# Shaping a minibinder against MraZ

The surface this binder covers on MraZ, a transcriptional regulator from a Deltaproteobacteria bacterium, runs from strands rich in aromatic side chains, across a loop, to a leucine-rich helix. The binder has 86 residues and three helices.

Target sequence: MLFPSLNAELRLDPKGRVMLPRALRTALDLAGVNRLVAFANGGPGAGLAFYKVEDFAAMAERYQGADPMDPRARLFALAVHSTAQRVSIDSAGRMLIPKELRSLLSLERDLYLFTAGPWFELWDRRRWADQAYPDAASLWEQLNGLGALSMPRTEPVAP

Starting binder: SSAASSGGDFPYDLNDEDFWQEVAKDFDDLVDNIKKIGAKAAYNKFMEKYFGPNPDPSNMSPSESFAYKTIMRKLYAHLQWRRMQQ

Predicted starting complex, target first:
């Protein structure tokens, strides 16, 4: 299931919880999802990524099969193993952000949430306003990789 | 309003779910167009729809810059996801 495409401004309450946007709560309820995996995507000062448990497991399996000398795969595995935690969504649609993740990412009261297909991200709103997009080389690598992968599947794309 | 937005504002409502659903559909169209017209042309076609021809991020208003950064981050995430499915 893909999360509905949306963006929202959220507030962290004094207990460290956020109220998920209505459309996102509705999608999670319809899918019977009340647990997610959260981790710091990109290290300190980055955003917090949230996946459904099964999607996280599939993603983690792909990275275990990746070349261990690939710096991107290594950085992702480190972020996952050092920061990943399960989070629960209560019956009111609130989600507690673990204290360790709130401290690591310096999350203050005002947050920004956006969905990204099979996951969503949560960012400190001030930090998001100041910076939050990938460098052009990373974007072009993704675009060119998709061009190669859109050819017949019998031809692997190698560096 | 135009994609270049008079008065410096981004012409779309960033709180509008219909807008973000349109953007998500356009991400899929961008990826599907890569093999037809190439990655650069597919990207430029997408960017022209939302930011006009030859967008210059250094010359954007605060609202255009915020929208640009948000769309670029979501595009990057979408492309990463599409590659992981291959």
């Amino acid at each position: 299931m893909l999360f509905p495409s949306l963006n929202a401004e959220l507030r962290l309450d004094p207990k460290g919880r956020v109220m998920l946007p209505r459309a996102l709560r509705t999608a999670l309820d319809l899918a019977g999802v009340n647990r997610l995996v959260a981790f710091a995507n990109g290290g300190p000062g980055a955003g917090l990524a949230f996946y459904k448990v099964e999607d996280f497991a599939a993603m983690a399996e792909r990275y275990q099969g990746a070349d261990p000398m690939d710096p991107r795969a290594r950085l992702f595995a480190l972020a996952v193993h050092s920061t990943a935690q399960r989070v629960s969504i209560d019956s009111a649609g609130r989600m507690l952000i673990p204290k360790e993740l709130r401290s690591l990412l310096s999350l203050e009261r005002d947050l920004y949430l956006f969905t990204a297909g099979p996951w969503f991200e949560l960012w400190d709103r001030r930090r998001w306003a100041d910076q939050a997009y990938p460098d052009a080389a990373s974007l072009w690598e993704q675009l060119n990789g998709l061009g190669a992968l859109s050819m017949p599947r019998t031809e692997p794309v190698a560096p | 309003s135009s994609a270049a937005s008079s008065g410096g504002d981004f012409p779309y409502d960033l709180n509008d779910e219909d807008f973000w659903q349109e953007v998500a559909k356009d991400f899929d169209d961008l990826v599907d167009n890569i093999k037809k017209i190439g990655a650069k042309a597919a990207y430029n076609k997408f960017m022209e729809k939302y930011f006009g021809p030859n967008p210059d991020p250094s010359n954007m208003s605060p609202s255009e810059s915020f929208a640009y950064k948000t769309i670029m981050r979501k595009l990057y995430a979408h492309l990463q996801w599409r590659r992981m499915q291959q």

Every structure and binding outcome here is computed, and none is measured. Each step mutates the working design, the best binder so far, and is judged against it.

## The binder's tail and third helix

Ser5, in the binder's opening loop, has no lasting contact with MraZ. Does Ser5 to Ala give a better, worse or equivalent binder?

An equivalent one, by prediction, so Ser5 stays. Alanine finds no steady partner either, which probably explains the indifference.

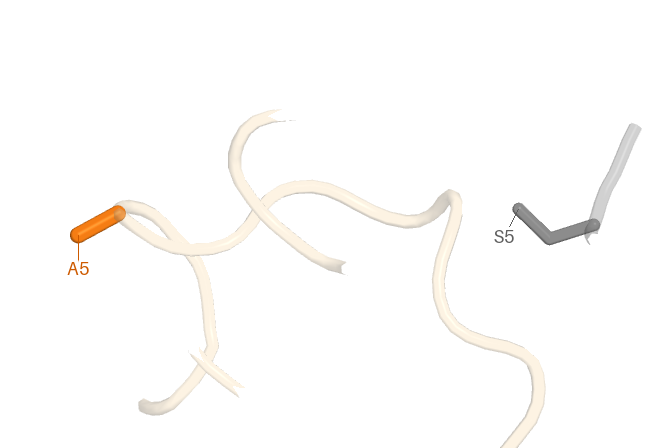
Ser5 to Ala, with the old side chain gray and the new one orange; target residues, blue in other close-ups, are too distant to appear. These views use one predicted model apiece and draw its polar contacts as dashes; some don't hold up in repeat predictions, and the text doesn't count them.

The binder's Tyr76 lies against target Pro134, Ser138, Leu139 and Gln142. Is it true or false that Tyr76 to Leu weakens binding?

False; predicted binding improves, and Leu76 enters the working design. Leucine keeps only Leu139, while binder Pro57 and Ser65 gain hydrogen bonds to target Tyr133. The benefit may come from this adjustment elsewhere, since the local contacts do not explain it.

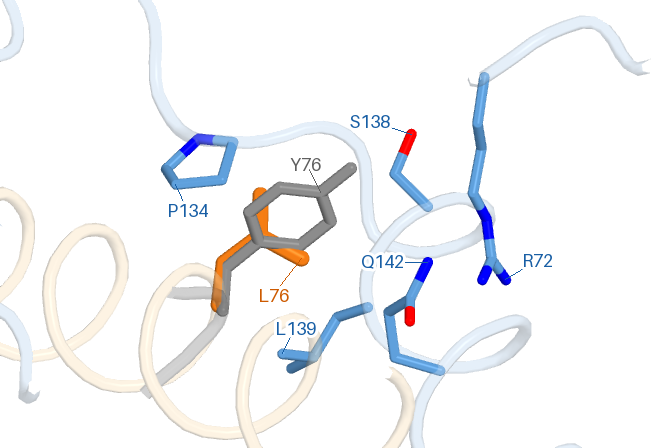
Tyr76 to Leu, beside target Pro134, Ser138, Leu139 and Gln142.

The binder's Arg83 hydrogen-bonds to target Gln142 and touches Gly145 and Leu146, near the target's like-charged Arg72. What happens with Arg83 to Leu?

Predicted binding weakens, and Arg83 stays. Leucine removes the charge pairing but loses the hydrogen bond and Leu146, suggesting that arginine's reach and polar tip outweigh any repulsion.

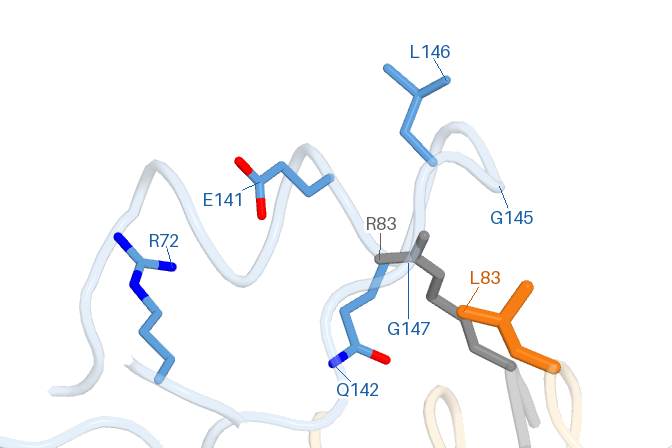
Arg83 to Leu, near target Arg72, Gln142, Gly145 and Leu146.

Next door, binder Met84 rests on target Met59. Is Met84 to Leu better, worse or equivalent?

Equivalent in the prediction, so it is not kept. Leucine meets target Arg62 instead, and binder Pro57 loses its hydrogen bond to target Tyr133 at no evident net cost.

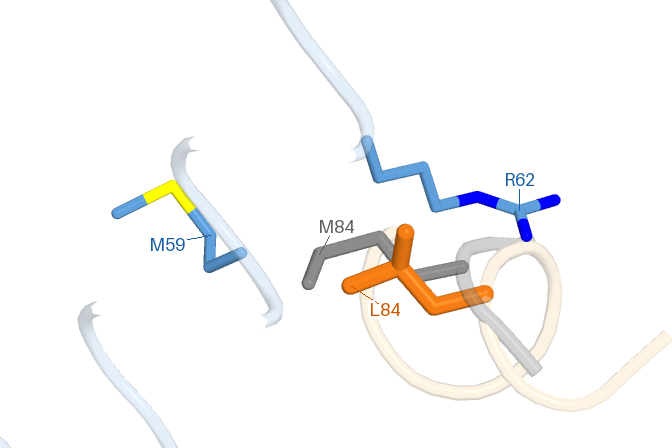
Met84 to Leu, with target Met59 and Arg62.

## Along the target's helix and neighboring aromatics

Ile34, in the binder's first helix, leans on target Leu146. True or false: with Ile34 to Val, the binder holds less well?

True, according to the model, and Ile34 remains. Valine, one carbon smaller, only grazes target Leu143, Gly147 and Met151, and binder Leu79 also loses Leu146. The hydrophobic cluster probably loosens.

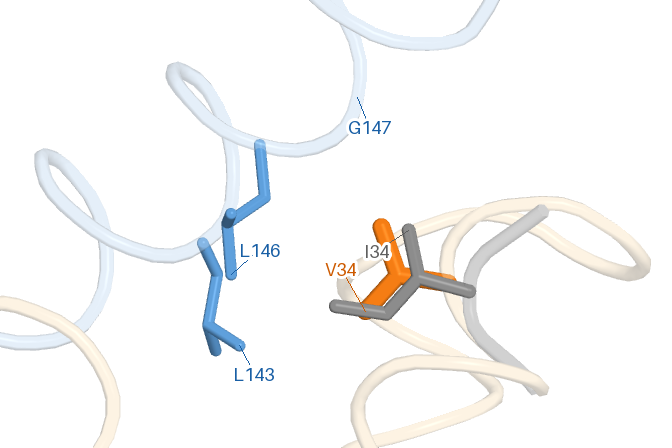
Ile34 to Val, facing target Leu143, Leu146 and Gly147.

Binder Ala39 touches target Leu143, and binder Tyr68 touches target Tyr133. What happens if Ala39 to Val comes with Tyr68 to Gln?

Modelled binding gets weaker, and both are dropped. Val39 meets target Trp140 and Gln68 still reaches Tyr133, but the binder shifts, and its Lys35, Lys40 and Tyr43 lose contacts along the target helix. Either mutation could be responsible.

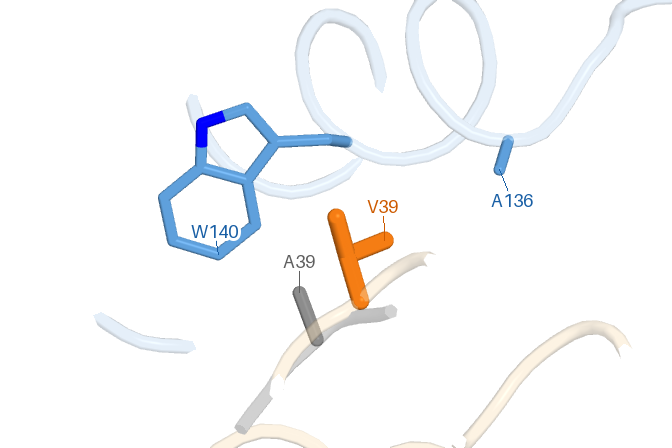
Ala39 to Val, with the old binder overlaid on the new pose near target Ala136 and Trp140.

The binder's Trp81 spans target Leu2, Pro118 and Trp119. Does Trp81 to Met make a better, worse or equivalent binder?

A worse one, as computed, so Trp81 stays. Methionine retains only Pro118; a thin, flexible chain probably cannot cover what the broad indole ring does.

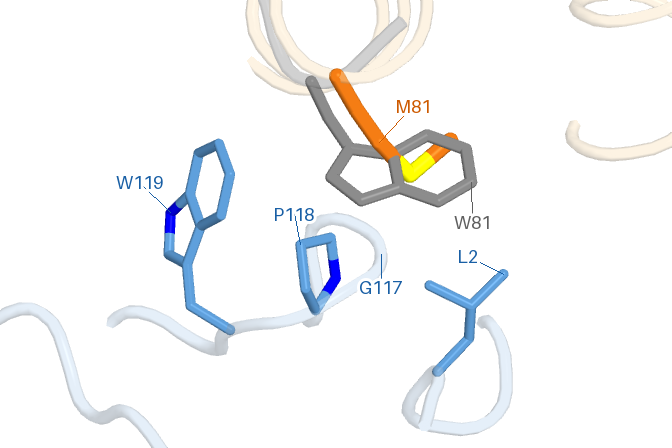
Trp81 to Met, among target Leu2, Gly117, Pro118 and Trp119.

Binder Ala24 brushes target Ser5, while binder Lys69 touches target Tyr133 and hydrogen-bonds to the backbone of Ala129 and Gln131. Is it true that Ala24 to Gln with Lys69 to Arg weakens binding?

No; predicted binding is about as good, and the working design stands. Gln24 remains marginal. Arg69 now lies against target Trp128 and Gln131 but preserves the charge and backbone bonds, which may be why little changes.

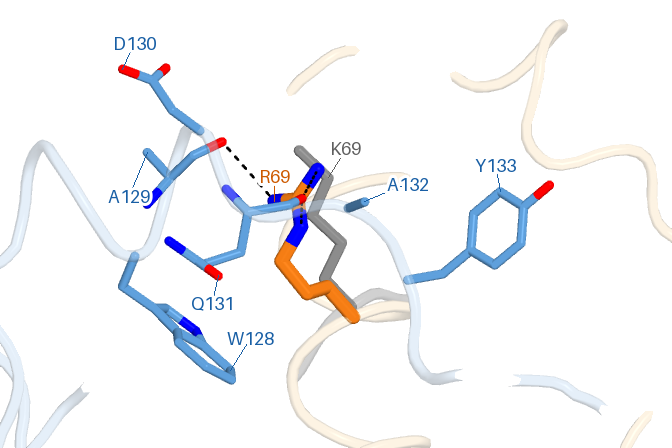
Lys69 to Arg, alongside target Trp128 through Tyr133.

Binder Lys40 lies on target Trp140, and binder Leu75 on target Leu139. What follows from Lys40 to Leu plus Leu75 to Ile?

Binding is predicted to weaken, so neither is kept. Leu40 still meets Trp140, but Ile75 has no stable partner, and binder Val31 and Lys35 lose contacts. Isoleucine's branching near the backbone may fit poorly, though its effect is not isolated.

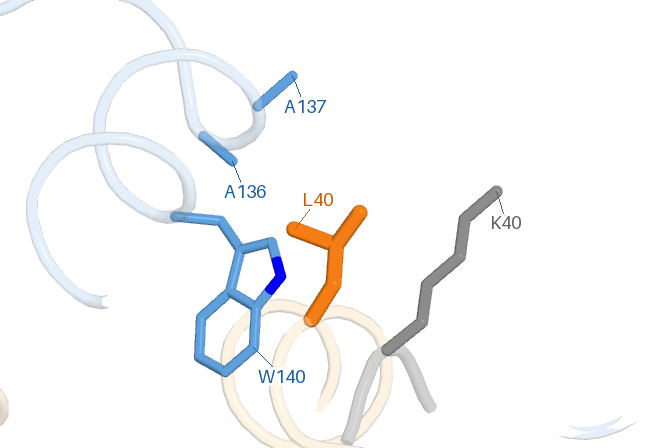
Lys40 to Leu, with the old binder overlaid on the new pose near target Ala136, Ala137 and Trp140.

The binder's Leu30 only skims target Leu143. Is Leu30 to Tyr an improvement, a setback or neither?

A predicted setback, and Leu30 stays. Tyrosine gains no closer contact, and the binder shifts, parting its Val31, Lys35 and Ala39 from their partners on the target helix. The larger ring may disturb how the binder's helices sit.

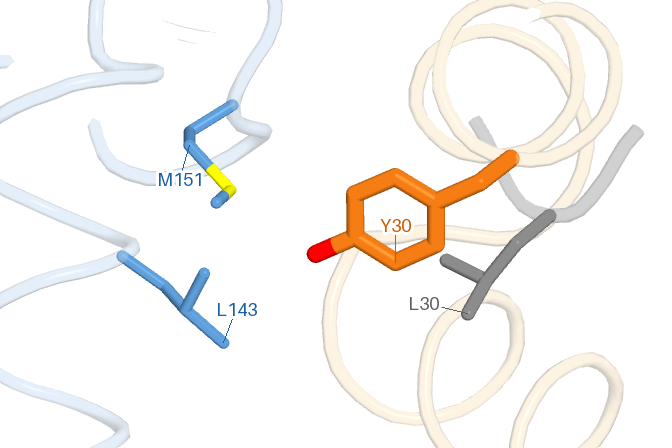
Leu30 to Tyr, near target Leu143 and Met151.

Binder Tyr43 covers target Leu139, Trp140 and Leu143, while binder Arg83 holds target Gln142, Gly145 and Leu146. True or false: Tyr43 to Lys with Arg83 to His binds less well?

True, by prediction, and both are discarded. Lys43 keeps only Trp140, and His83 merely brushes target Arg62. Thinner coverage of the target helix at both sites is the likely cost.

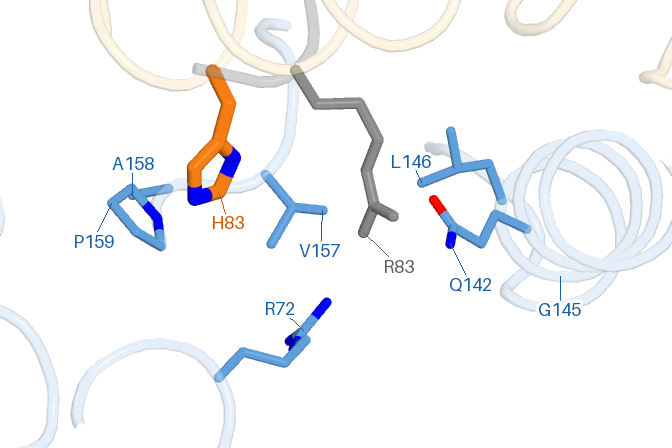
Arg83 to His, near target Arg72, Gln142, Gly145 and Leu146.

## The target's strands

Binder Lys74 touches target Phe114 and hydrogen-bonds to Asn7 and the Thr115 backbone; binder Tyr43 still covers target Leu139, Trp140 and Leu143. What happens with Tyr43 to Phe and Lys74 to Gln?

Computed binding gets weaker, and neither carries forward. Phe43 loses Trp140, while Gln74 keeps Asn7 and Phe114 but loses Thr115. Binder Trp20 also gives up its hydrogen bond to target Ser5. Which loss matters is unclear.

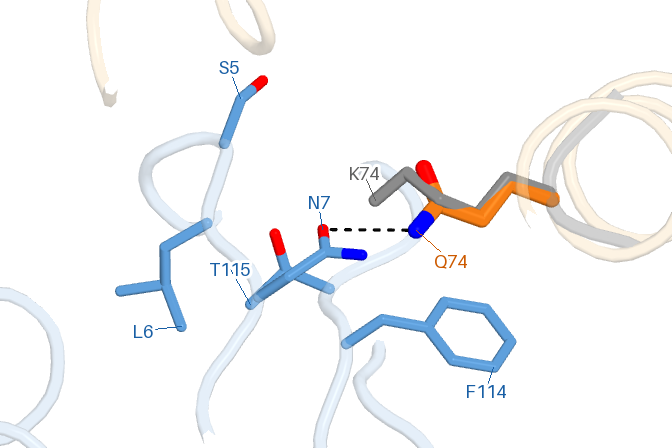
Lys74 to Gln, with target Asn7, Phe114 and Thr115.

The binder's Gln21 scarcely reaches target Ser5. Is Gln21 to Arg better, worse or equivalent?

Equivalent, as modelled, so Gln21 remains. Arginine makes the same glancing contact, apparently finding no partner for its charge.

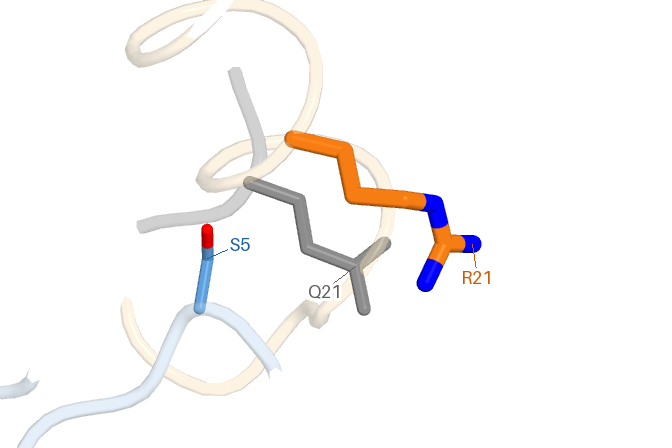
Gln21 to Arg, near target Ser5.

Binder Lys74 engages target Asn7, Phe114 and Thr115, and binder Ala77 touches target Trp119. Is it true or false that Lys74 to Asn with Ala77 to Ser weakens binding?

False; predicted binding is far better, and both join the working design. Asn74 keeps the Asn7 hydrogen bond and Phe114, which Ser77 now touches too. Binder Phe66 gains target Arg125, and binder Tyr68 and Met72 make new contacts with target Tyr133 as binder Pro57 and Ser65 release it. Compact polar residues may seat the helix better on the strands, but neither mutation can be credited alone.

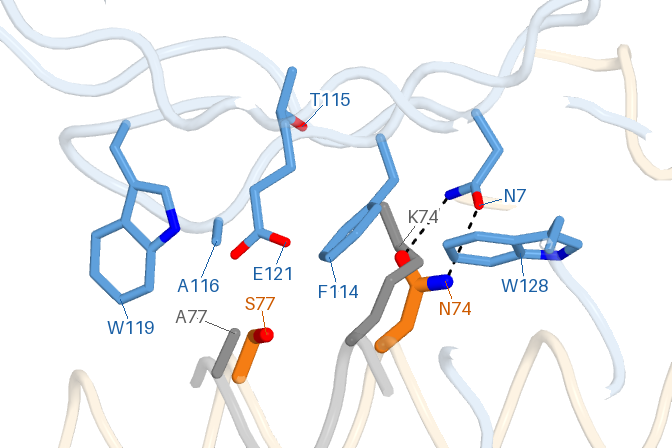
Lys74 to Asn and Ala77 to Ser, facing target Asn7, Phe114, Trp119 and Glu121.

Leu14, in a binder loop, grazes target Asn7. What does Leu14 to Phe do to binding?

It weakens sharply in the prediction, so Leu14 stays. Phenylalanine only brushes target Tyr112, while binder Phe66 loses target Tyr112 and Ala129. The new ring may displace Phe66, though the contacts hardly explain so large a drop.

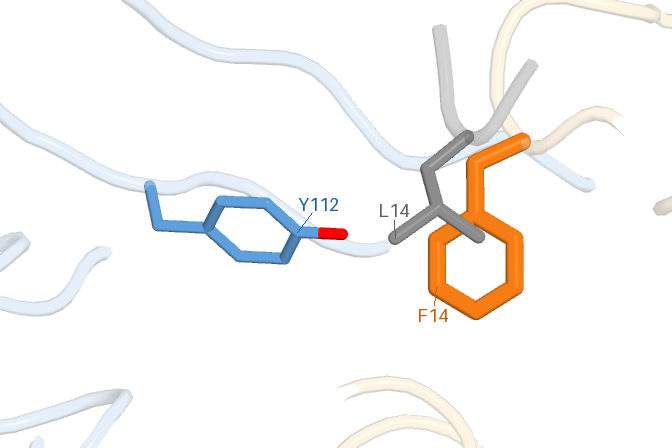
Leu14 to Phe, beside target Tyr112.

Binder Ala24 skims target Ser5. Binder Arg73 forms a salt bridge with target Glu121, hydrogen-bonds to the Ala132 backbone and lies against Phe114, Trp128 and Pro134. Is Ala24 to Val with Arg73 to Lys better, worse or equivalent?

Far worse, by prediction, and both are rejected. Val24 stays peripheral, while Lys73 retains only Trp128. Losing arginine's flat, hydrogen-bonding guanidinium group is the likelier cause, although the mutations are not tested separately.

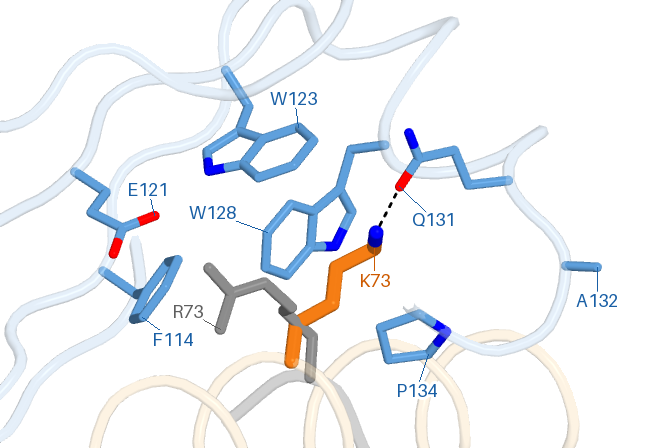
Arg73 to Lys, among target Phe114, Glu121, Trp128, Ala132 and Pro134.

## The target's loop and adjoining helix

Binder Ile34 touches target Leu143 and Leu146, and binder Tyr68 rests on and hydrogen-bonds to target Tyr133. True or false: Ile34 to Leu with Tyr68 to Met binds less well?

True; modelled binding is much weaker, and neither is kept. Leu34 holds the same partners and adds target Gly147, but Met68 hardly reaches Tyr133. The lost ring and hydrogen bond are plausible causes, though Leu34 may contribute.

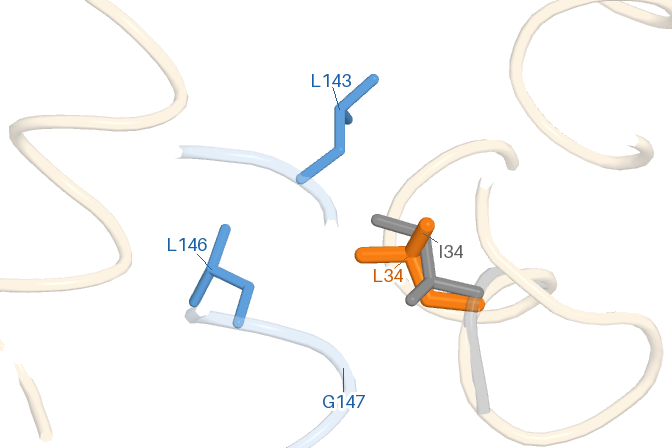
Ile34 to Leu, facing target Leu143, Leu146 and Gly147.

The binder's Leu76 now touches target Pro134 and Leu139. What happens with Leu76 to Tyr?

Predicted binding improves, and Tyr76 returns to the working design. Its ring adds target Ser138 and Gln142, while binder Gln80 loses Gln142. Since leucine wins before Asn74 and Ser77 arrive, the preference here probably depends on how those neighbors seat the helix.

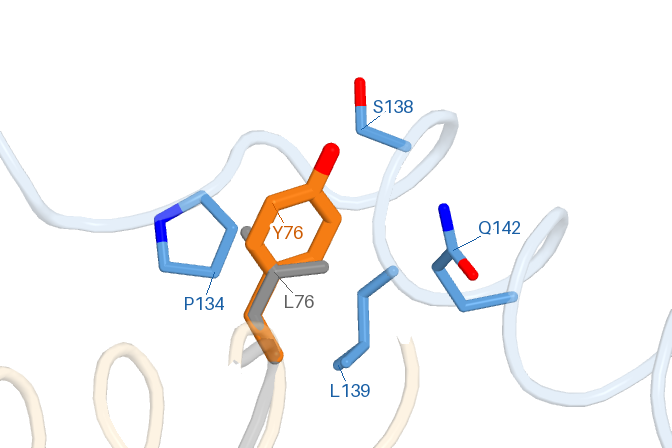
Leu76 to Tyr, beside target Pro134, Ser138, Leu139 and Gln142.

## The whole interface

The best design overall is: SSAASSGGDFPYDLNDEDFWQEVAKDFDDLVDNIKKIGAKAAYNKFMEKYFGPNPDPSNMSPSESFAYKTIMRNLYSHLQWRRMQQ

It differs from the start only by Lys74 to Asn and Ala77 to Ser, yet is predicted to bind far better, with a confidently modelled interface.

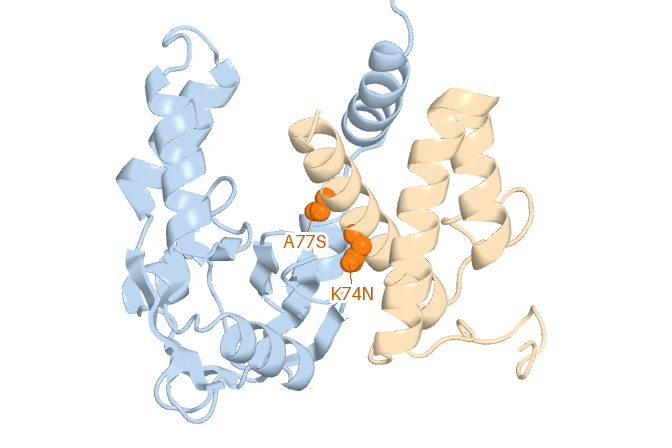
The final complex, with the target pale blue, the binder pale orange and the changed side chains, Asn74 and Ser77, as orange spheres.

What does MraZ want from a binder? At the strands, the predictions favor compact, polar Asn74 and Ser77 together against target Phe114, arginine at binder position 73 to pair with target Glu121, and the binder's broad Phe66 and Trp81 rings on either side. At the loop, they favor binder Tyr68 against target Tyr133 and, once Asn74 and Ser77 are present, tyrosine at position 76.

The target's Leu139, Trp140, Leu143 and Leu146 suit hydrophobic cover from binder Ile34, Tyr43, Leu75 and Leu79, with binder Arg83 bonding to target Gln142. The predictions discourage trimming the binder's Ile34, Trp81 or Arg83, putting bulky rings at its positions 14 and 30, and assuming that a chemically similar residue will fit equally well.